User: The target is an S1 motif domain-containing protein from Halobacteroidaceae: MVEAGDVLEGIVLEVKEKTAVIKFGNKAIEAKVLVDLKVGERVKVKVKGFYNGQLVLKVLKRKDDSGLIDFRV

The starting antibody Fv is: VH: EVQLVESGGGLVQPGGSLRLSCAASGFTLSSYHMHWVRQAPGKGLEWVAYIIPSDGSTSYADSVKGRFTISADTSKNTAYLQMNSLRAEDTAVYYCARAGVFTPLTLVYWGQGTLVTVSS VL: DIQMTQSPSSLSASVGDRVTITCRASQSIGDRLAWYQQKPGKAPKLLIYSATSLQSGVPSRFSGSRSGTDFTLTISSLQPEDFATYYCQQQDYSKGTATFGQGTKVEIK

Modelled complex:
Amino acid sequence: MVEAGDVLEGIVLEVKEKTAVIKFGNKAIEAKVLVDLKVGERVKVKVKGFYNGQLVLKVLKRKDDSGLIDFRV
Amino acid sequence: EVQLVESGGGLVQPGGSLRLSCAASGFTLSSYHMHWVRQAPGKGLEWVAYIIPSDGSTSYADSVKGRFTISADTSKNTAYLQMNSLRAEDTAVYYCARAGVFTPLTLVYWGQGTLVTVSS
Amino acid sequence: DIQMTQSPSSLSASVGDRVTITCRASQSIGDRLAWYQQKPGKAPKLLIYSATSLQSGVPSRFSGSRSGTDFTLTISSLQPEDFATYYCQQQDYSKGTATFGQGTKVEIK
Repeated sequence: MVEAGDVLEGIVLEVKEKTAVIKFGNKAIEAKVLVDLKVGERVKVKVKGFYNGQLVLKVLKRKDDSGLIDFRV
Repeated sequence: EVQLVESGGGLVQPGGSLRLSCAASGFTLSSYHMHWVRQAPGKGLEWVAYIIPSDGSTSYADSVKGRFTISADTSKNTAYLQMNSLRAEDTAVYYCARAGVFTPLTLVYWGQGTLVTVSS
Repeated sequence: DIQMTQSPSSLSASVGDRVTITCRASQSIGDRLAWYQQKPGKAPKLLIYSATSLQSGVPSRFSGSRSGTDFTLTISSLQPEDFATYYCQQQDYSKGTATFGQGTKVEIK
């Protein structure tokens, strides 16, 4: 069972005005994210829990500033 | 280490009031939905209410609407159930429960319950 | 409100038997159903969430399945510690409410 603080990888299915729908395994979860995402993007997120009644996910970056992009993070 | 401890149960007369507490440890209350479920002696489980502590929004079963109020104090990591206008049919063990973060109506962790007896 | 019909209300079985408990929802609820076990004098324990997902720490002899609005909890080989009452719980996300089935008491012969 997913808990607040967990780190998950998923695929963006839909981008809405203030939220995104992200697929984690077999489930699609609508949540607030603080960055602009694109449909089809693979993301690594930290589950923050509920803030102002809305599920919040924090998008994580794994690559350093060496110019490498790691879509797994 | 997730723990939920209910308190505040006891004997109360019909028409009376009682406030239950659910002290949470091992997690941040505001990150999850919190629920109350009751079970009358020898009977099945009945869902009572939930709260979303992060914004205070709530939902209630029809059997308790207008009489019970669920609330939370995130600074104390504690949820409450204020029960007013109590009736004999409210006699039950009252459990608090914490939901899953992706499954806010699935009750993952449960307290051991507190008994409320409504009797003349 | 969505009603749950849980059956049977009780059953007796022997250690090693395959046990099946059924809940039927009065309308479509997708996979929004959970199964709980409760032993006498104890709080309920989550077994299955999202109709088919096994909760962490629950033995693999427990499984959940769904066919439309019919949901099934299966114990593939009943053990002595499985003597308990089992509840399904339907979940109405649109109303923000939940309803438990009436329970199935499993007795070991």

Where do they meet?

Advisor: The site spans target strands and loops. With each chain numbered sequentially, heavy-chain CDR-H3 covers a hydrophobic patch around target Val47, while CDR-H1 and CDR-H2 lie along target Phe50 to Gly53. The light chain reaches target Met1 and Lys27. All structures and outcomes here are predictions, without experimental support.

User: What does heavy-chain Leu29 to Phe do?

Advisor: This CDR-H1 leucine has no lasting target contact. The variant scores level with the start, which remains the template, the best design so far. Phe29 also stays off the target, though nearby hydrogen bonds rearrange.

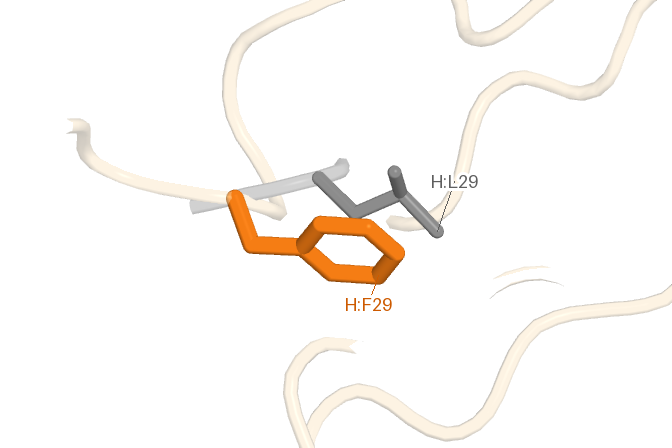
Heavy-chain Leu29 to Phe, old side chain gray and new orange, with no target residue (otherwise blue) in range. The close-ups each come from a single predicted structure, whose polar contacts are dashed; only those that persist from model to model count as bonds in the text.

User: And heavy-chain Val101 to Phe?

Advisor: Val101, in CDR-H3, rests against target Glu3 and Val47. The mutation is predicted to destabilize the complex severely. No reliable pose emerges, perhaps because the ring cannot fit.

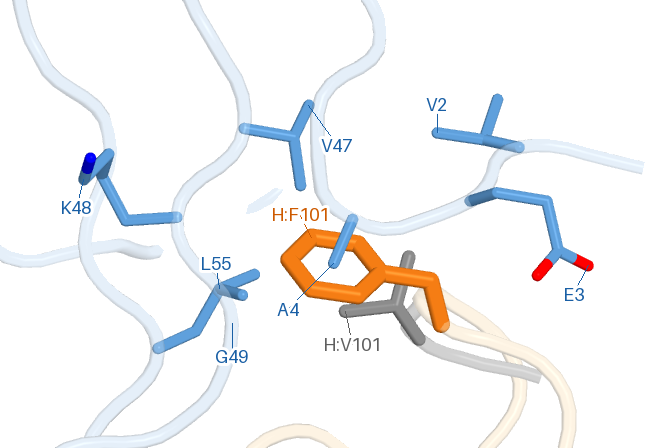
Heavy-chain Val101 to Phe, overlaid on the template's pose near target Glu3 and Val47.

User: What about light-chain Thr97 to Pro?

Advisor: This CDR-L3 threonine makes no consistent target contact. The variant ranks far lower, and its placement is uncertain. Proline restricts the backbone and may distort the loop.

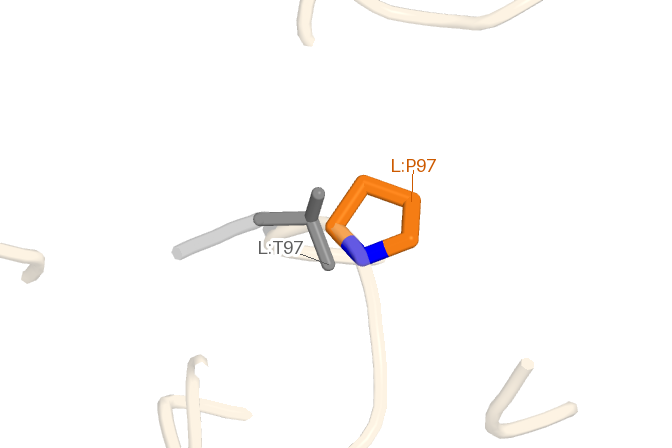
Light-chain Thr97 to Pro, with no target residue nearby.

User: Heavy-chain Ser54 to Tyr?

Advisor: Ser54, in CDR-H2, touches target Phe50 and Tyr51 and hydrogen-bonds to the target's Gly53 backbone. Predicted affinity falls sharply, with no dependable pose. Tyrosine is probably too large to position its hydroxyl as serine does.

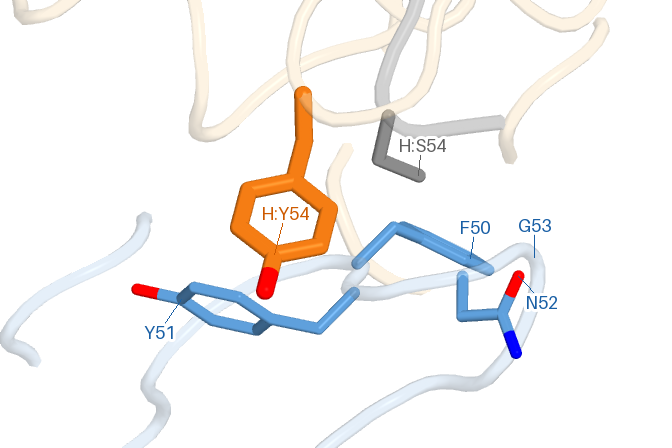
Heavy-chain Ser54 to Tyr beside target Phe50 through Gly53.

User: How does heavy-chain Ser31 to Asp fare?

Advisor: This CDR-H1 serine shares a backbone-to-backbone hydrogen bond with target Phe50. The variant scores far below the template and cannot be placed reliably. A charge so near the target backbone may be costly to bury.

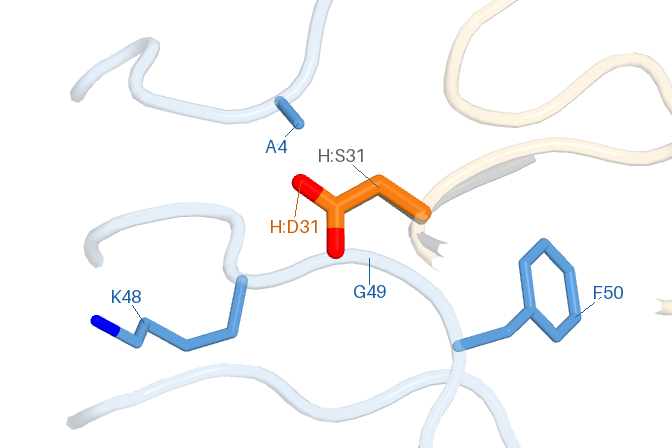
Heavy-chain Ser31 to Asp, overlaid on the template's pose near target Lys48 through Phe50.

User: And heavy-chain Asp55 to Ile?

Advisor: Asp55, in CDR-H2, lies against target Asn52 and Gly53. The mutation is computed to be highly unfavorable, leaving the binding mode unresolved. A branched hydrocarbon may suit this polar loop poorly.

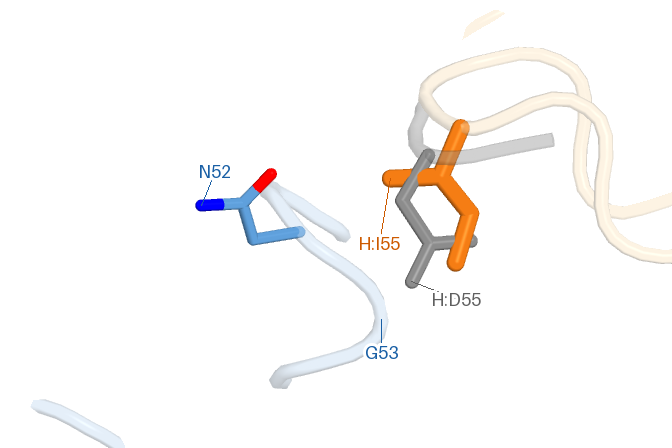
Heavy-chain Asp55 to Ile beside target Asn52 and Gly53.

User: What about heavy-chain Thr103 to Glu?

Advisor: Thr103, in CDR-H3, only grazes target Met1. Predicted affinity rises, and this variant becomes the template. Glu103 rests on Met1 and forms a salt bridge with target Lys27, which loses its bridge to light-chain Asp31. Heavy-chain Phe102 also reaches target Leu57. Glutamate's length probably lets it combine packing with charge pairing.

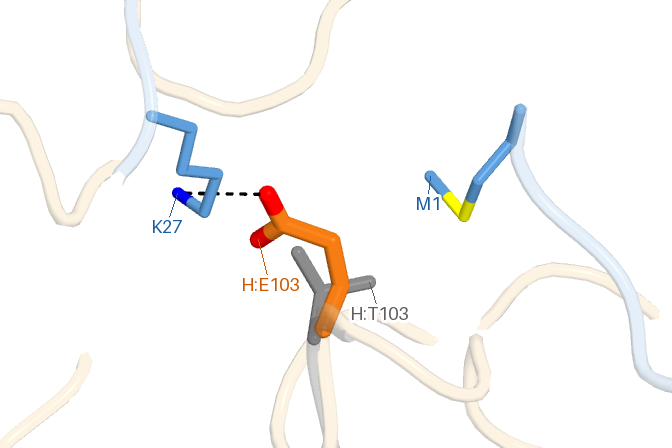
Heavy-chain Thr103 to Glu beside target Met1 and Lys27.

User: Heavy-chain Tyr32 to Lys?

Advisor: This CDR-H1 tyrosine hydrogen-bonds to target Glu3 and the backbone of target Ala4, against which it also packs. The variant ranks far lower, without a trustworthy pose. Lysine could in principle pair with Glu3, but apparently cannot replace the ring and hydroxyl.

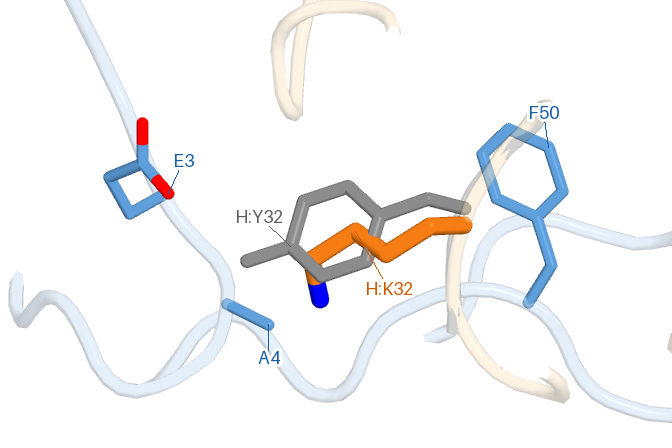
Heavy-chain Tyr32 to Lys, overlaid on the template's pose near target Glu3 and Ala4.

User: What does heavy-chain Phe102 to Leu do?

Advisor: Phe102, in CDR-H3, nestles among target Val2, Leu8, Phe24, Ile29, Val47, Leu55 and Leu57. Predicted affinity falls steeply. Of these, leucine retains only Val2, Ile29 and Leu55, suggesting that the pocket needs aromatic bulk as well as hydrophobicity.

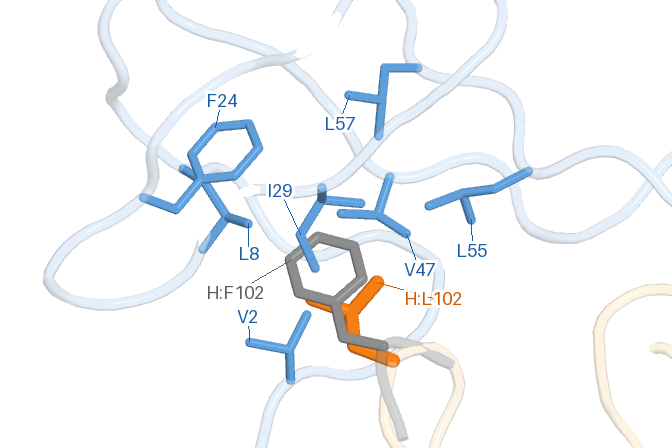
Heavy-chain Phe102 to Leu among target residues including Phe24, Ile29 and Leu55.

User: And heavy-chain Val101 to Ala?

Advisor: In this template, Val101 touches target Val2, Glu3, Val47 and Phe50. The variant scores far below it. Alanine loses Val47 and Phe50, and heavy-chain Ser31 loses its backbone bond to Phe50 as neighboring contacts shift. Given the phenylalanine result, the space seems sized for valine.

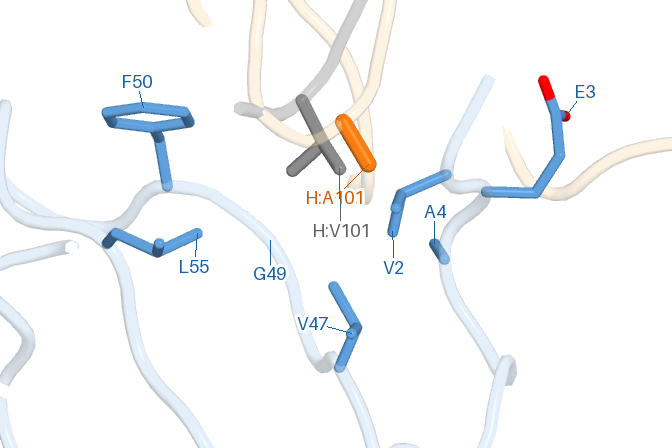
Heavy-chain Val101 to Ala near target Val2, Glu3, Val47 and Phe50.

User: How about heavy-chain Asp55 to Glu?

Advisor: The aspartate still meets target Asn52 and Gly53. The mutation is computed to be strongly unfavorable. Glutamate keeps both the charge and those partners, so the contacts do not explain the drop.

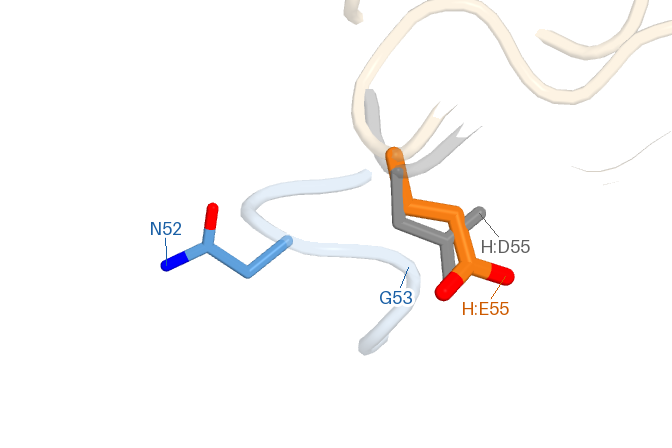
Heavy-chain Asp55 to Glu beside target Asn52 and Gly53.

User: Light-chain Tyr49 to Ile?

Advisor: This framework tyrosine leans on target Met1. The variant ranks lower. Isoleucine keeps that contact, but heavy-chain Phe102 loses target Leu57, so the tyrosine ring may help seat the wider interface.

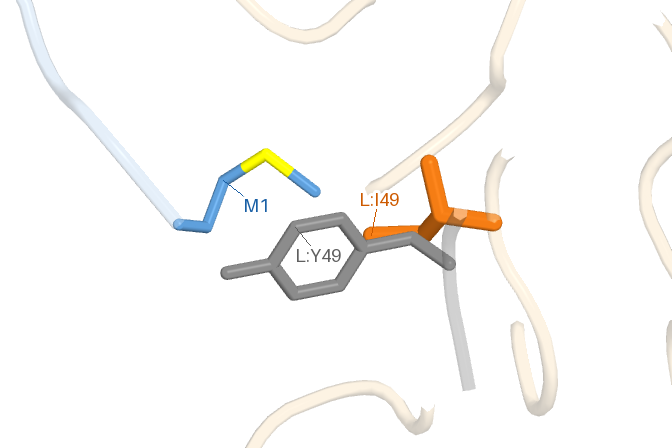
Light-chain Tyr49 to Ile beside target Met1.

User: What about light-chain Ser53 to Asn?

Advisor: Ser53, in CDR-L2, has no regular target partner. Predicted affinity is essentially unchanged, and the template stays. Asparagine merely brushes target Asn26, probably too lightly to matter.

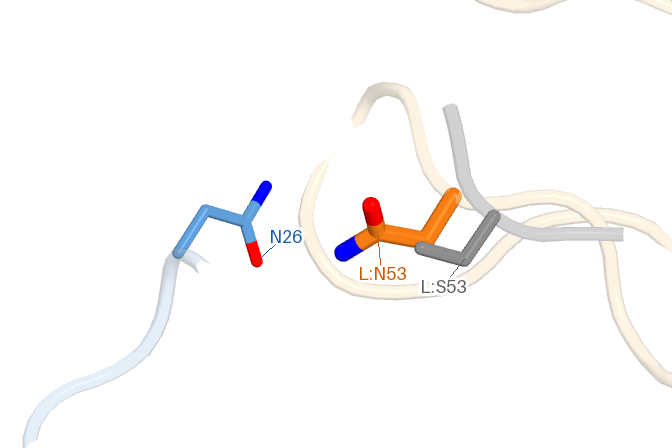
Light-chain Ser53 to Asn near target Asn26.

User: And heavy-chain Ser54 to Val?

Advisor: The serine contacts target Phe50 and Tyr51 and bonds to the target's Gly53 backbone. The mutation is predicted to destabilize the complex greatly, and no clear pose results. Valine lacks a hydroxyl and tyrosine is bulky, so this position likely needs something both small and polar.

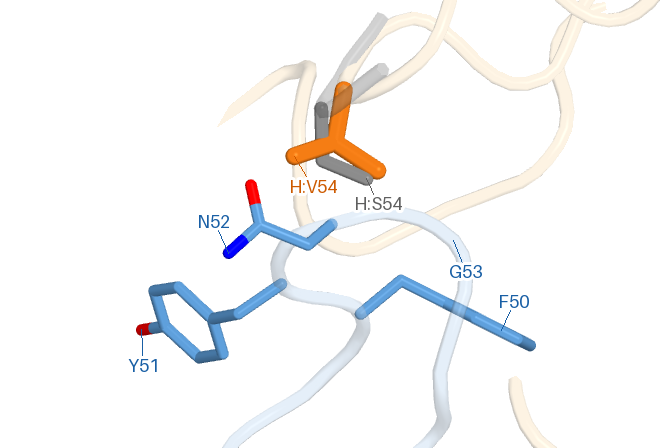
Heavy-chain Ser54 to Val beside target Phe50 through Gly53.

User: What does heavy-chain Leu29 to Phe do on the current template?

Advisor: Leu29 still has no lasting target contact. The mutation is predicted to stabilize the complex and joins heavy-chain Glu103 in the template. Phe29 stays off the target, but heavy-chain Ser31 gains a hydrogen bond to the target's Lys48 backbone, and heavy-chain Ser54 trades packing against target Phe50 for a bond to its backbone. The ring may adjust the loops from within. Both bonds also appear when this mutation is neutral on the starting design, so they alone do not explain the gain.

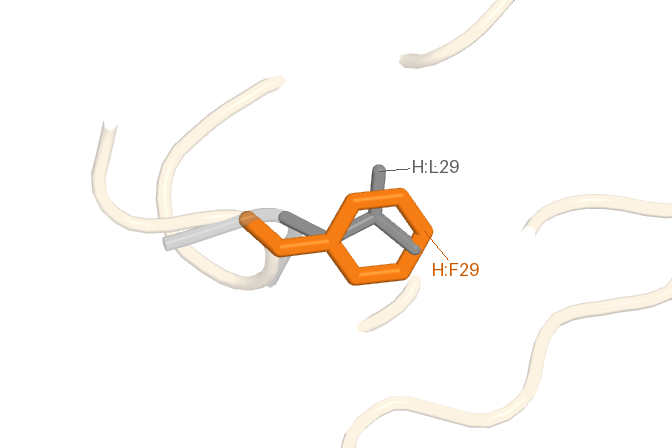
Heavy-chain Leu29 to Phe, with no target residue nearby.

User: Light-chain Tyr49 to Arg?

Advisor: The tyrosine lies against target Met1. The variant scores far below the new template, with no settled pose. A flexible, charged side chain is probably a poor partner for methionine and may repel target Lys27.

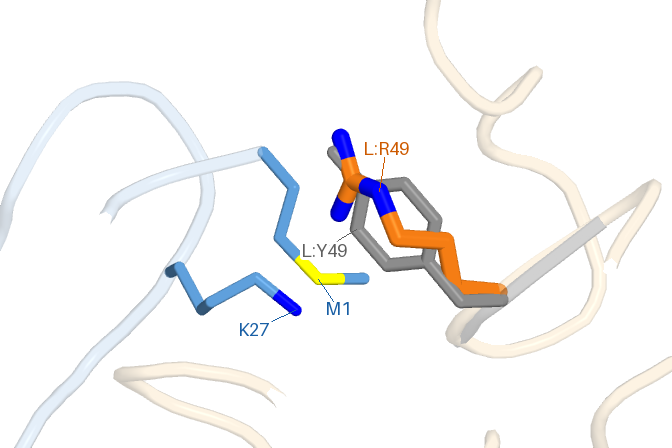
Light-chain Tyr49 to Arg, overlaid on the template's pose near target Met1 and Lys27.

User: How about light-chain Tyr49 to Asn?

Advisor: This replaces the same ring on target Met1. Predicted affinity falls sharply. Asparagine loses Met1 and only skims target Lys27, while among other shifts heavy-chain Phe102 loses target Leu57. Isoleucine costs less than either polar replacement, suggesting that hydrophobic contact matters here.

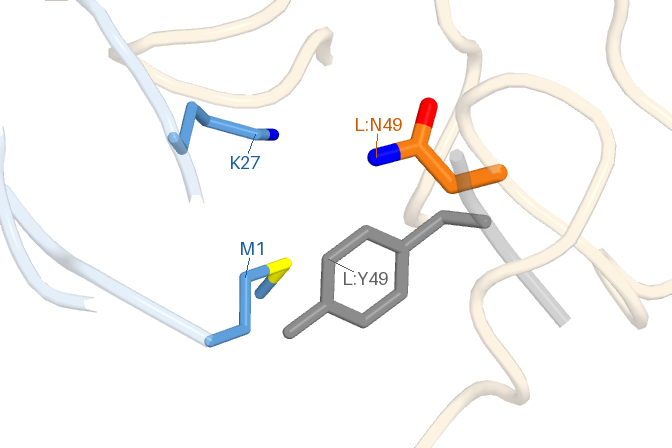
Light-chain Tyr49 to Asn near target Met1 and Lys27.

User: And heavy-chain Asp55 to Tyr?

Advisor: Asp55 sits against target Asn52 and Gly53. The variant ranks far lower. Tyrosine keeps those partners, but heavy-chain Ser54 loses its contact with target Tyr51 and its bond to Gly53. Taken with isoleucine and glutamate, this suggests that the loop needs aspartate's short, polar shape.

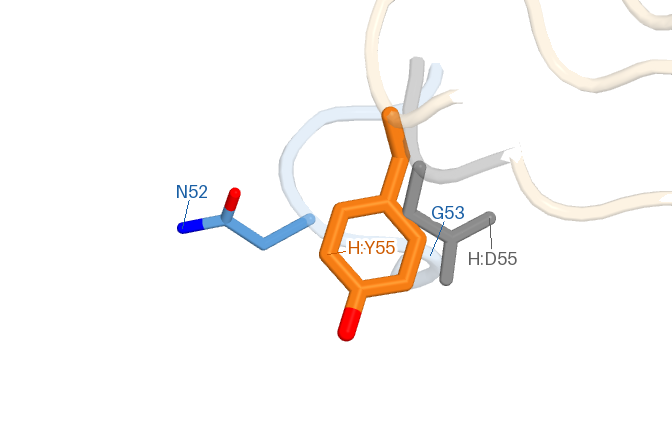
Heavy-chain Asp55 to Tyr beside target Asn52 and Gly53.

User: Which design is best overall?

Advisor: The one carrying heavy-chain Thr103 to Glu and Leu29 to Phe scores far above the start, with a confidently predicted interface. Its sequence is: VH: EVQLVESGGGLVQPGGSLRLSCAASGFTFSSYHMHWVRQAPGKGLEWVAYIIPSDGSTSYADSVKGRFTISADTSKNTAYLQMNSLRAEDTAVYYCARAGVFEPLTLVYWGQGTLVTVSS VL: DIQMTQSPSSLSASVGDRVTITCRASQSIGDRLAWYQQKPGKAPKLLIYSATSLQSGVPSRFSGSRSGTDFTLTISSLQPEDFATYYCQQQDYSKGTATFGQGTKVEIK

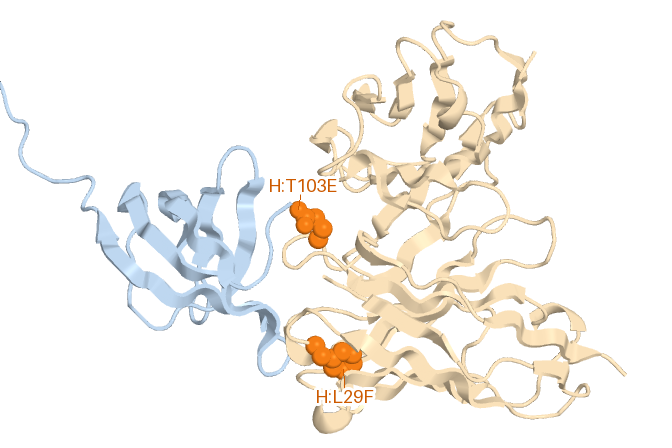
The final complex, target pale blue and binder pale orange, with heavy-chain Phe29 and Glu103 as orange spheres.

User: What does this target want from a binder?

Advisor: The predictions favor an aromatic ring at heavy-chain 102 filling the hydrophobic pocket, with a medium-sized valine beside it at 101. Around this core, heavy-chain Glu103 pairs with target Lys27, heavy-chain Tyr32 and Arg98 hold target Glu3, and light-chain Tyr49 covers target Met1. Short polar side chains, heavy-chain Ser31, Ser54 and Asp55, suit the target stretch from Lys48 to Gly53, where the hydrogen bonds go to backbone. Heavy-chain Phe29 appears to help indirectly once Glu103 is present.

They disfavor shrinking the hydrophobic anchors, adding bulk at heavy-chain 54, 55 or 101, and introducing charge at heavy-chain 31 or 32. They also argue against replacing light-chain Tyr49, especially with a strongly polar residue, and against proline at light-chain 97.